Binder variants against a TerB family tellurite resistance protein

The target was a TerB family tellurite resistance protein from Alteromonadales.

Target sequence: MVYEENIIKMALYVACNDGVLSEEEEEQLVKSSLLNFPSLEQNKIDFWIEEFFEEDLLLENYCDKIAGLEDRLIALKIAIETASADGLDLRENLALSRVISYWNISWEEITSV

Starting binder: SPEREEKIYNVKLGLATIVVTGNYDELAEKVAEQFPESIVREAAEEAAEEVKNPEDKEKVRKAGDIILKKIKEQ

Predicted complex (target, then binder):
């Protein structure tokens, strides 16, 4: 039902690689989410952030709820933007690598966005 | 070697991130801080060869060139 919720929570999982959401990452997540979903209210995003930390689900749980390539590429874009907000550590960002591998998304597909 | 292949993979992921976000300055700096010139050159060449669309290929090459420039500035 809540298309945006699954995308935003997947992006949160990627950004919270060490279990912490920095202030910079939170601000970027809200910004990127509202840009892609302009009718969405910020208080709903704030609620989903709280819910994400409470529900403690696996990355695959969010990935499985995002079906189609177009939606998955939007989710990756938001996740990459959010995770990059306070400086991306490419050697240790296992969550981003896991999503790309789990969905079997090609290099060509990533660069087409 | 497996270690070299892993580094090449990680730079290719960084190149994709730069292209997707359009952040050719700050993210390229982060890649430049983490990886040596030889790895970046090889990763950029491989990534560009894998992309068929000419516009996307040029974006990958641009990202690689900017990273290499930032390495020289360090």

No experiment has checked any of what follows; the structures and the outcomes alike were computed by models.

The first variant carried Lys7→Glu, compared with the starting binder as the parent, meaning the best design so far. Lys7 sat on the binder's helix 1 and had no steady contact with the target. Benchmarked against the parent, the Lys7→Glu variant was predicted to rank higher for binding, and it became the new parent. Glu7 formed a salt bridge with the target's Arg91, and the backbones of the binder's Lys52 and Asn53 now hydrogen-bonded to the target's Glu108. The likely reason was charge: a positive side chain near Arg91 had given way to a negative one.

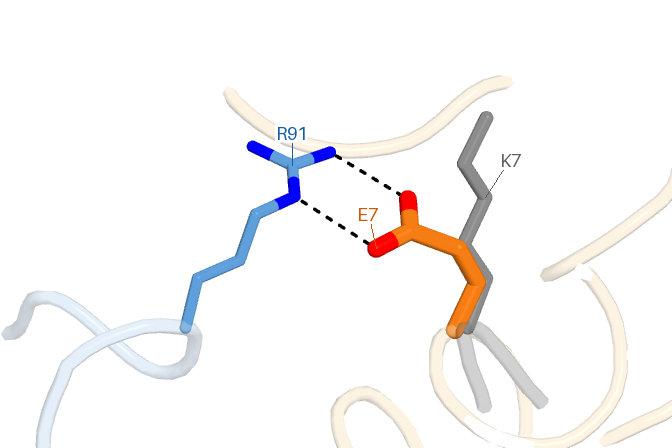
Lys7→Glu in close-up, old side chain gray and new one orange, with the target's Arg91 in blue. In every panel, a dashed line is a polar contact in that particular model; the discussion ignores those that don't recur across predictions.

The next variant combined Lys12→Met + Asp56→Arg. Lys12, on helix 1, lay against the target's Trp107; Asp56, on helix 4, made only marginal contact with the target's Thr111 and Ser112. Following the two substitutions, the modelled complex showed improved binding, and both were carried forward. Met12 kept the contact with Trp107, while Arg56 formed a salt bridge with the target's Glu108 and rested firmly on Thr111 and Ser112. A nonpolar side chain against an aromatic ring and a positive one beside a glutamate both make chemical sense, but the pair was tested together, so the gain could not be divided between them.

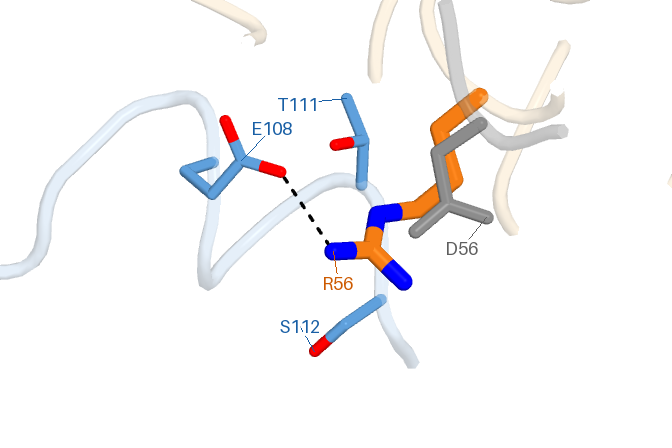
Asp56→Arg in close-up, with the target's Glu108, Thr111 and Ser112.

Met12→Pro + Ala43→Gly followed. Met12 touched the target's Trp107; Ala43, on the binder's helix 3, had no steady target contact. The likely effect of this pair, according to the prediction, was much weaker binding, and the parent was kept. Pro12 still touched Trp107 and Gly43 still touched nothing steadily, so contacts at the two sites did not explain the drop. Proline and glycine both tend to destabilize helices, which may be the reason, though the two effects were not separated.

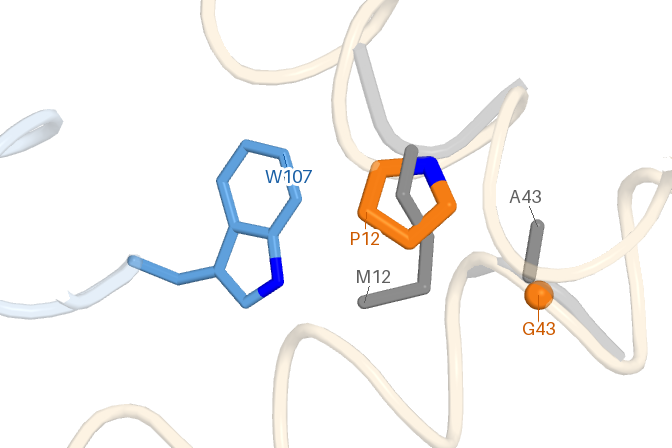
Met12→Pro and Ala43→Gly in close-up, with the target's Trp107.

Glu7→Asp altered the residue that formed the salt bridge with the target's Arg91, shortening the side chain while keeping its charge. Carrying Glu7→Asp, the binder was predicted to form an interaction with the target that roughly matched that of the parent, which stayed in place. Asp7 held the salt bridge with Arg91, although the binder's Val20 no longer rested on the target's Ile110. The preserved negative charge probably accounts for the similar result.

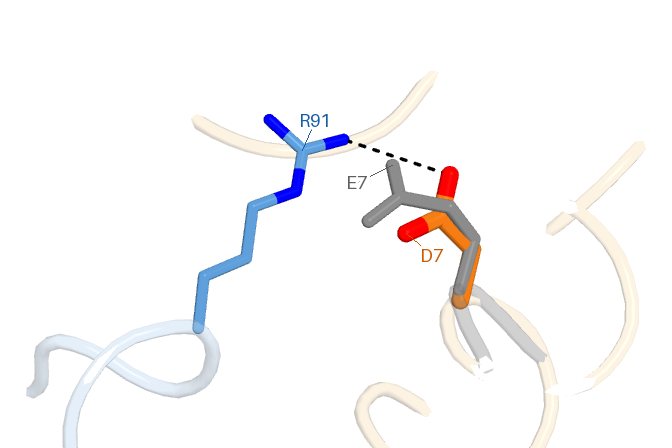
Glu7→Asp in close-up, with the target's Arg91.

In Glu7→Gln + Asn10→Tyr, the first substitution replaced the partner of Arg91 with a neutral residue of similar size. The second changed a helix 1 residue that lay against the target's Leu90. Benchmarked against the parent, this variant was predicted to rank far lower for binding, and neither substitution was kept. Gln7 had only a slight contact with Arg91, while Tyr10 touched both Leu90 and Arg91. Loss of the charge pairing is a plausible contributor, but the larger residue at position 10 could also have done harm, and the pair does not say which mattered more.

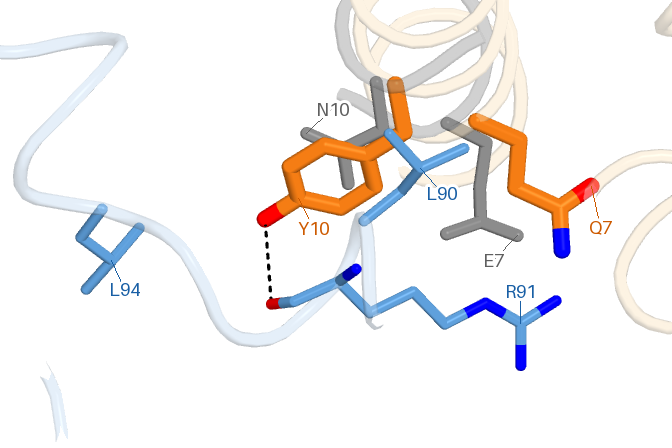
Glu7→Gln and Asn10→Tyr in close-up, with the target's Leu90, Arg91 and Leu94.

Asn53→Ser fell in the loop before the binder's helix 4, where the backbone of Asn53 hydrogen-bonded to the target's Glu108. Following Asn53→Ser, the modelled complex showed severely impaired binding, and the parent was retained. Ser53 scarcely met Glu108, and the hydrogen bond was gone. The binder's Tyr9 and Leu13 also came away from the target's Trp107, while Ala47 moved onto it and Lys30 onto Leu88. Because the lost bond had come from the backbone, the smaller side chain may have acted indirectly, by changing how the loop settled.

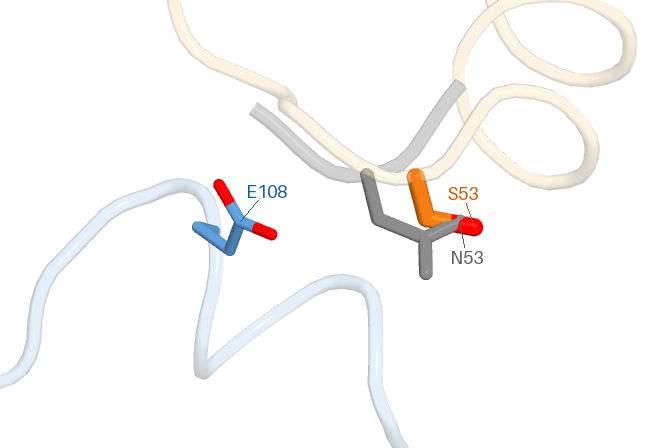
Asn53→Ser in close-up, with the target's Glu108.

Val51→Phe was made in the same loop. Val51 was a small nonpolar residue resting on the target's Trp107 and Glu108. The likely effect of Val51→Phe, as computed, was much weaker binding, so valine stayed. The model gave no reliable placement for the variant on the target, and its new contacts could not be read. One inference is that the much larger aromatic ring did not fit where valine had been.

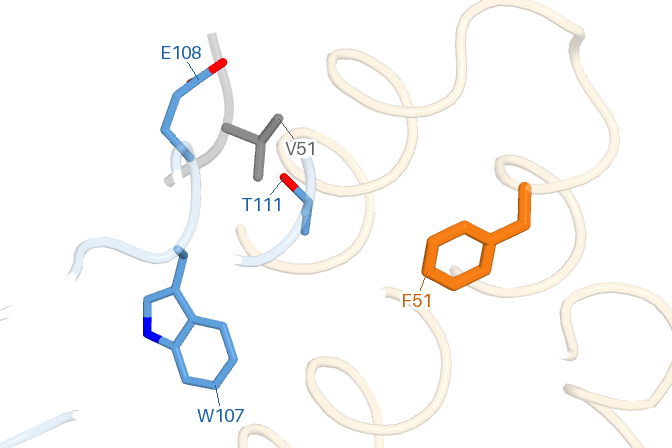
Val51→Phe in close-up, the variant laid onto the parent's pose, with the target's Trp107, Glu108 and Thr111.

Ala16→Val enlarged a helix 1 residue that touched the target's Trp107. Carrying Ala16→Val, the binder was predicted to form an interaction with the target stronger than that of the parent, and the substitution was carried forward. Val16 reached Trp107, Ile110 and Thr111. Elsewhere, the binder's Leu13 gained contact with Leu90 and Leu96, and its Glu50 hydrogen-bonded to Trp107. The modest increase in nonpolar bulk probably filled space that alanine had left open.

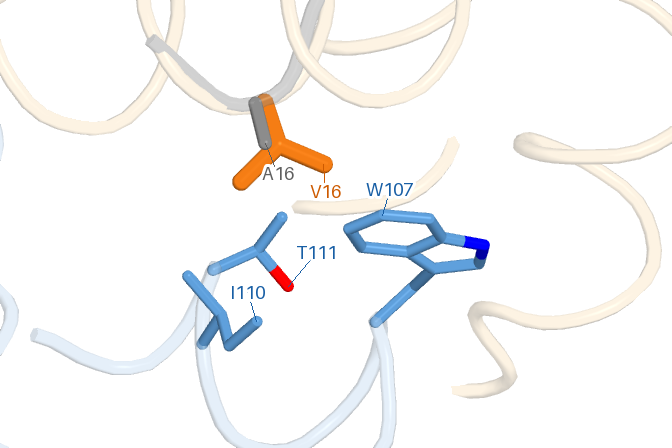
Ala16→Val in close-up, with the target's Trp107, Ile110 and Thr111.

Gly14→Trp + Val51→Asn paired a large change with a polar one. Gly14, on helix 1, made slight contact with the target's Leu90, and Val51 rested on Trp107 and Glu108. Benchmarked against the parent, the variant was predicted to rank far lower for binding, and both substitutions were dropped. There was again no dependable pose from which to read contacts. Tryptophan's bulk in place of glycine and asparagine's polarity in place of valine are both possible causes, and the result cannot apportion blame.

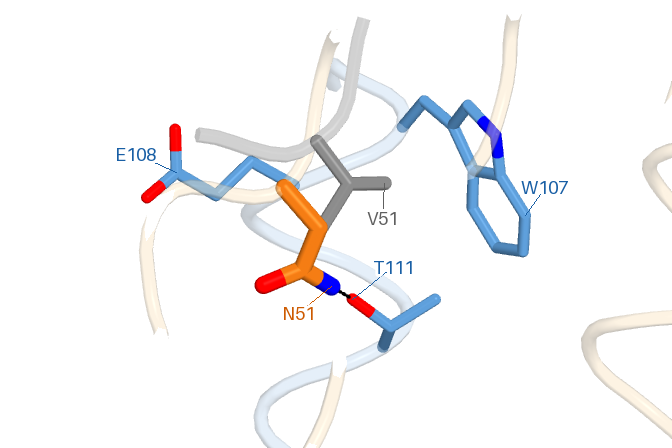
Val51→Asn in close-up, with the target's Trp107, Glu108 and Thr111.

Met12→Phe returned to the helix 1 residue lying on the target's Trp107, exchanging a flexible nonpolar side chain for an aromatic one. Following Met12→Phe, the modelled complex showed impaired binding, and methionine was kept. Phe12 still lay on Trp107, but the binder's Val16 and Val19 lost contact with Thr111, and Leu13 lost contact with Leu90. The stiffer ring may have been harder to accommodate without disturbing its neighbors.

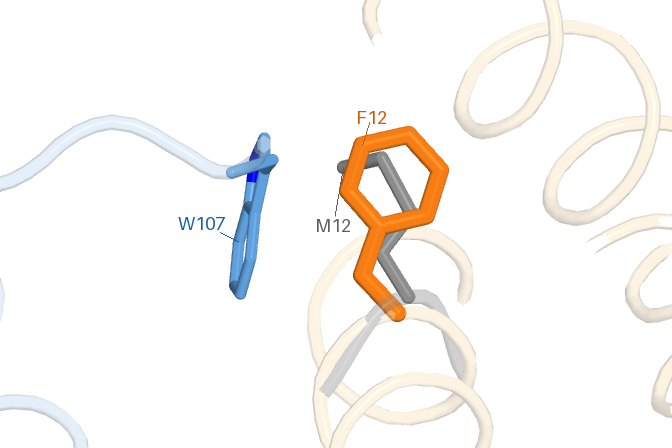
Met12→Phe in close-up, with the target's Trp107.

Phe35→Met changed a loop residue that rested on the target's Leu90 and Arg91. The likely effect of Phe35→Met, in the prediction, was binding neither clearly stronger nor clearly weaker, and the parent kept its phenylalanine. Met35 touched Leu90 but not Arg91. The binder's Val31 and Gln34 gained contact with Leu90, and Tyr9 hydrogen-bonded to Ser97, whereas Leu13 left Leu90 and Leu96 and Val16 left Thr111. Both side chains are large and nonpolar, which may be why the exchange was tolerated.

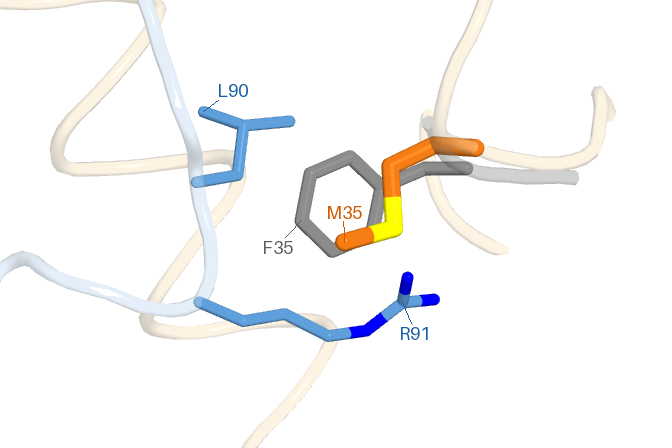
Phe35→Met in close-up, with the target's Leu90 and Arg91.

Asn10→Phe + Val16→Ala altered two helix 1 residues. Asn10 touched the target's Leu90; Val16 touched Trp107, Ile110 and Thr111. Carrying both substitutions, the binder was predicted to form an interaction with the target far weaker than that of the parent, which remained unchanged. Phe10 touched Leu90, Arg91 and Leu94, but Ala16 kept only Trp107. The binder's Leu13 and Val19 also lost contacts. The smaller side chain at position 16 probably contributed; how much Phe10 added is unknown.

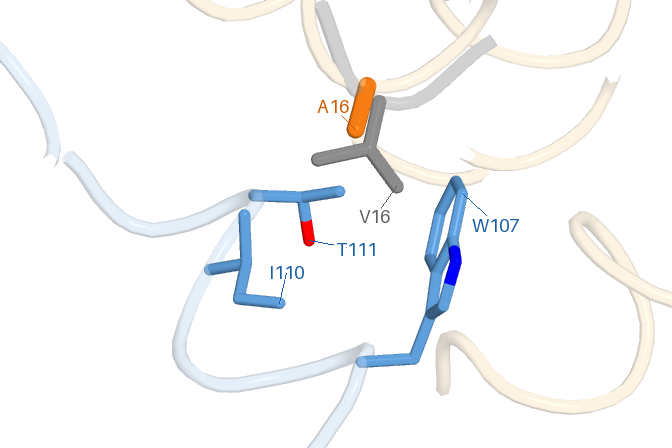
Val16→Ala in close-up, with the target's Trp107, Ile110 and Thr111.

Val16→Ile + Gln34→Glu tested a slightly larger residue at position 16 and a charged one on helix 2. The side chain of Gln34 hydrogen-bonded to the backbone of the target's Leu88 and Leu90, and its own backbone bonded to Arg91. Benchmarked against the parent, the variant was predicted to rank lower for binding, and neither substitution was adopted. Ile16 touched Trp107 and Ile110 but not Thr111. Glu34 kept the backbone bond to Arg91, lost the side-chain bonds and sat close to Asp89. Repulsion between those two negative charges is a likely factor, though isoleucine's share was not isolated.

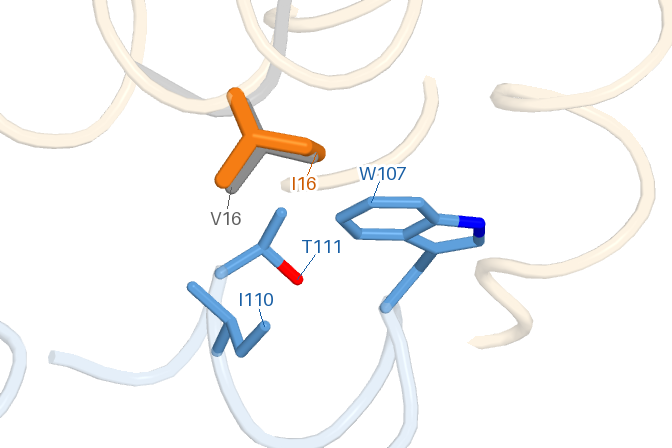
Val16→Ile in close-up, with the target's Trp107, Ile110 and Thr111.

Ala47→Met lengthened a helix 3 side chain that had no steady contact with the target in the parent. Following Ala47→Met, the modelled complex showed improved binding, and the variant became the new parent. Met47 now lay against Trp107. The binder's Leu13, Val16 and Lys52 each gave up one packing contact, with Leu90, Thr111 and Glu108 respectively. The added nonpolar contact with the tryptophan presumably outweighed these losses.

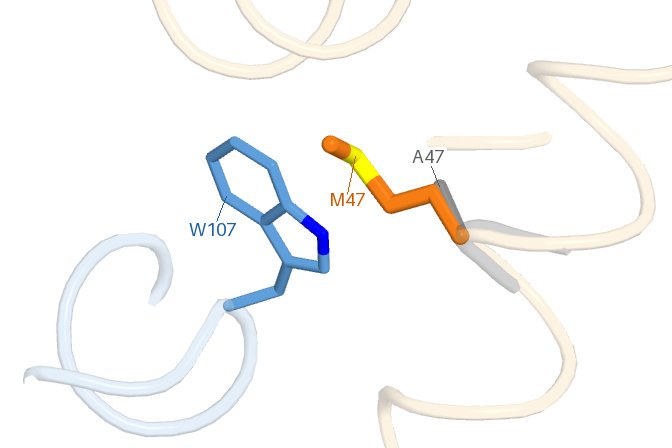
Ala47→Met in close-up, with the target's Trp107.

Val20→Trp put a large aromatic residue on helix 1, where Val20 touched the target's Lys77, Ile80, Ile110 and Val113. The likely effect of Val20→Trp, again as computed, was much weaker binding, and valine was retained. Yet Trp20 kept all four contacts, added Leu76, and hydrogen-bonded through its side chain to the backbone of Ile110. Val19 lost Thr111 and Glu50 lost its packing on Trp107, but the contacts alone do not explain so large a drop. Strain from the added bulk is one possibility.

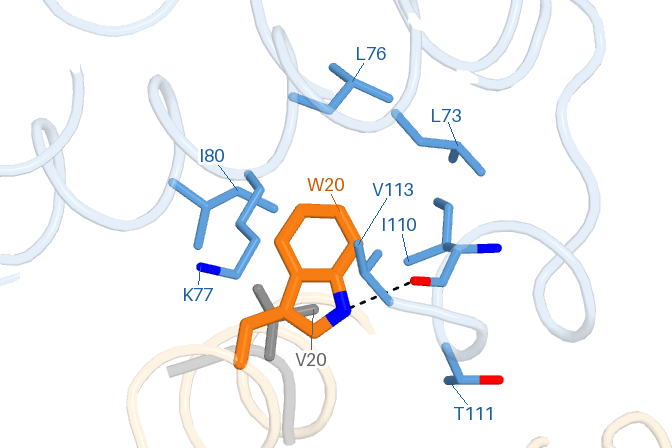
Val20→Trp in close-up, with the target's Leu73, Leu76, Lys77, Ile80, Ile110, Thr111 and Val113.

Val20→Tyr + Val51→Trp placed aromatic residues at two valine positions. Val20 had the contacts just described, and Val51 lay on the target's Trp107 and Glu108. Carrying both substitutions, the binder was predicted to form an interaction with the target far weaker than that of the parent, so both valines stayed. No trustworthy pose emerged, leaving the new contacts unknown. Excess size at either site could be responsible, and the pair does not distinguish them.

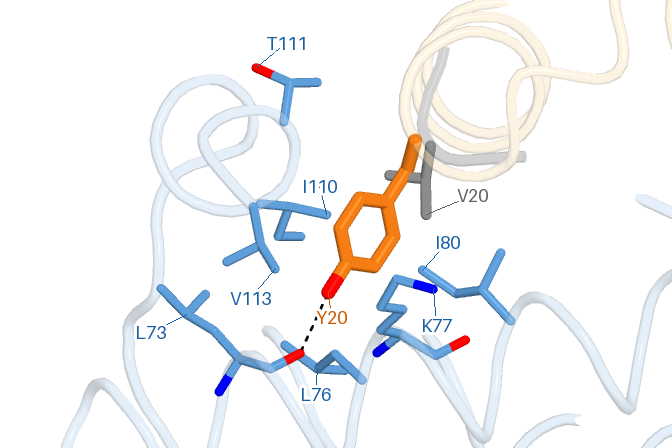
Val20→Tyr in close-up, with the target's Leu73, Leu76, Lys77, Ile80, Ile110, Thr111 and Val113.

The best design overall was therefore the Ala47→Met variant, which carried Lys7→Glu, Lys12→Met, Ala16→Val, Ala47→Met and Asp56→Arg relative to the starting binder. It was predicted to bind far better than that start, with a confidently modelled interface.

Final binder: SPEREEEIYNVMLGLVTIVVTGNYDELAEKVAEQFPESIVREAAEEMAEEVKNPERKEKVRKAGDIILKKIKEQ

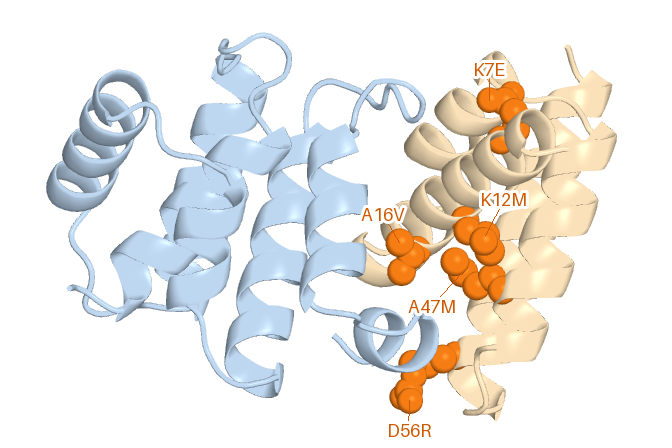
The whole final complex, target pale blue and binder pale orange, with side chains that differ from the start shown as orange spheres.

Taken together, the predictions favor a nonpolar surface around the target's Trp107, flanked by matched charges. Binder positions 12, 16 and 47 carry much of that surface: methionine at 12 was preferred to phenylalanine, valine at 16 to alanine, and methionine at 47 to alanine. Valine is also favored at 20 and 51, where tryptophan and phenylalanine, respectively, were strongly disfavored when tried alone. Position 35 accepted either phenylalanine or methionine. For charge, position 7 calls for an acid facing Arg91, with glutamate and aspartate about equal, and arginine at 56 suits Glu108, although its benefit was never separated from that of Met12. Asparagine at 53 is worth keeping for the loop that meets Glu108, and glutamine at 34 looks preferable to glutamate near Asp89, with the caveat that glutamate was tested only alongside another substitution. The predictions advise against oversized aromatics at the valine positions and, more tentatively, against proline or glycine within the helices and large aromatics at position 10. More contacts did not always mean stronger predicted binding, so fit deserves as much attention as reach.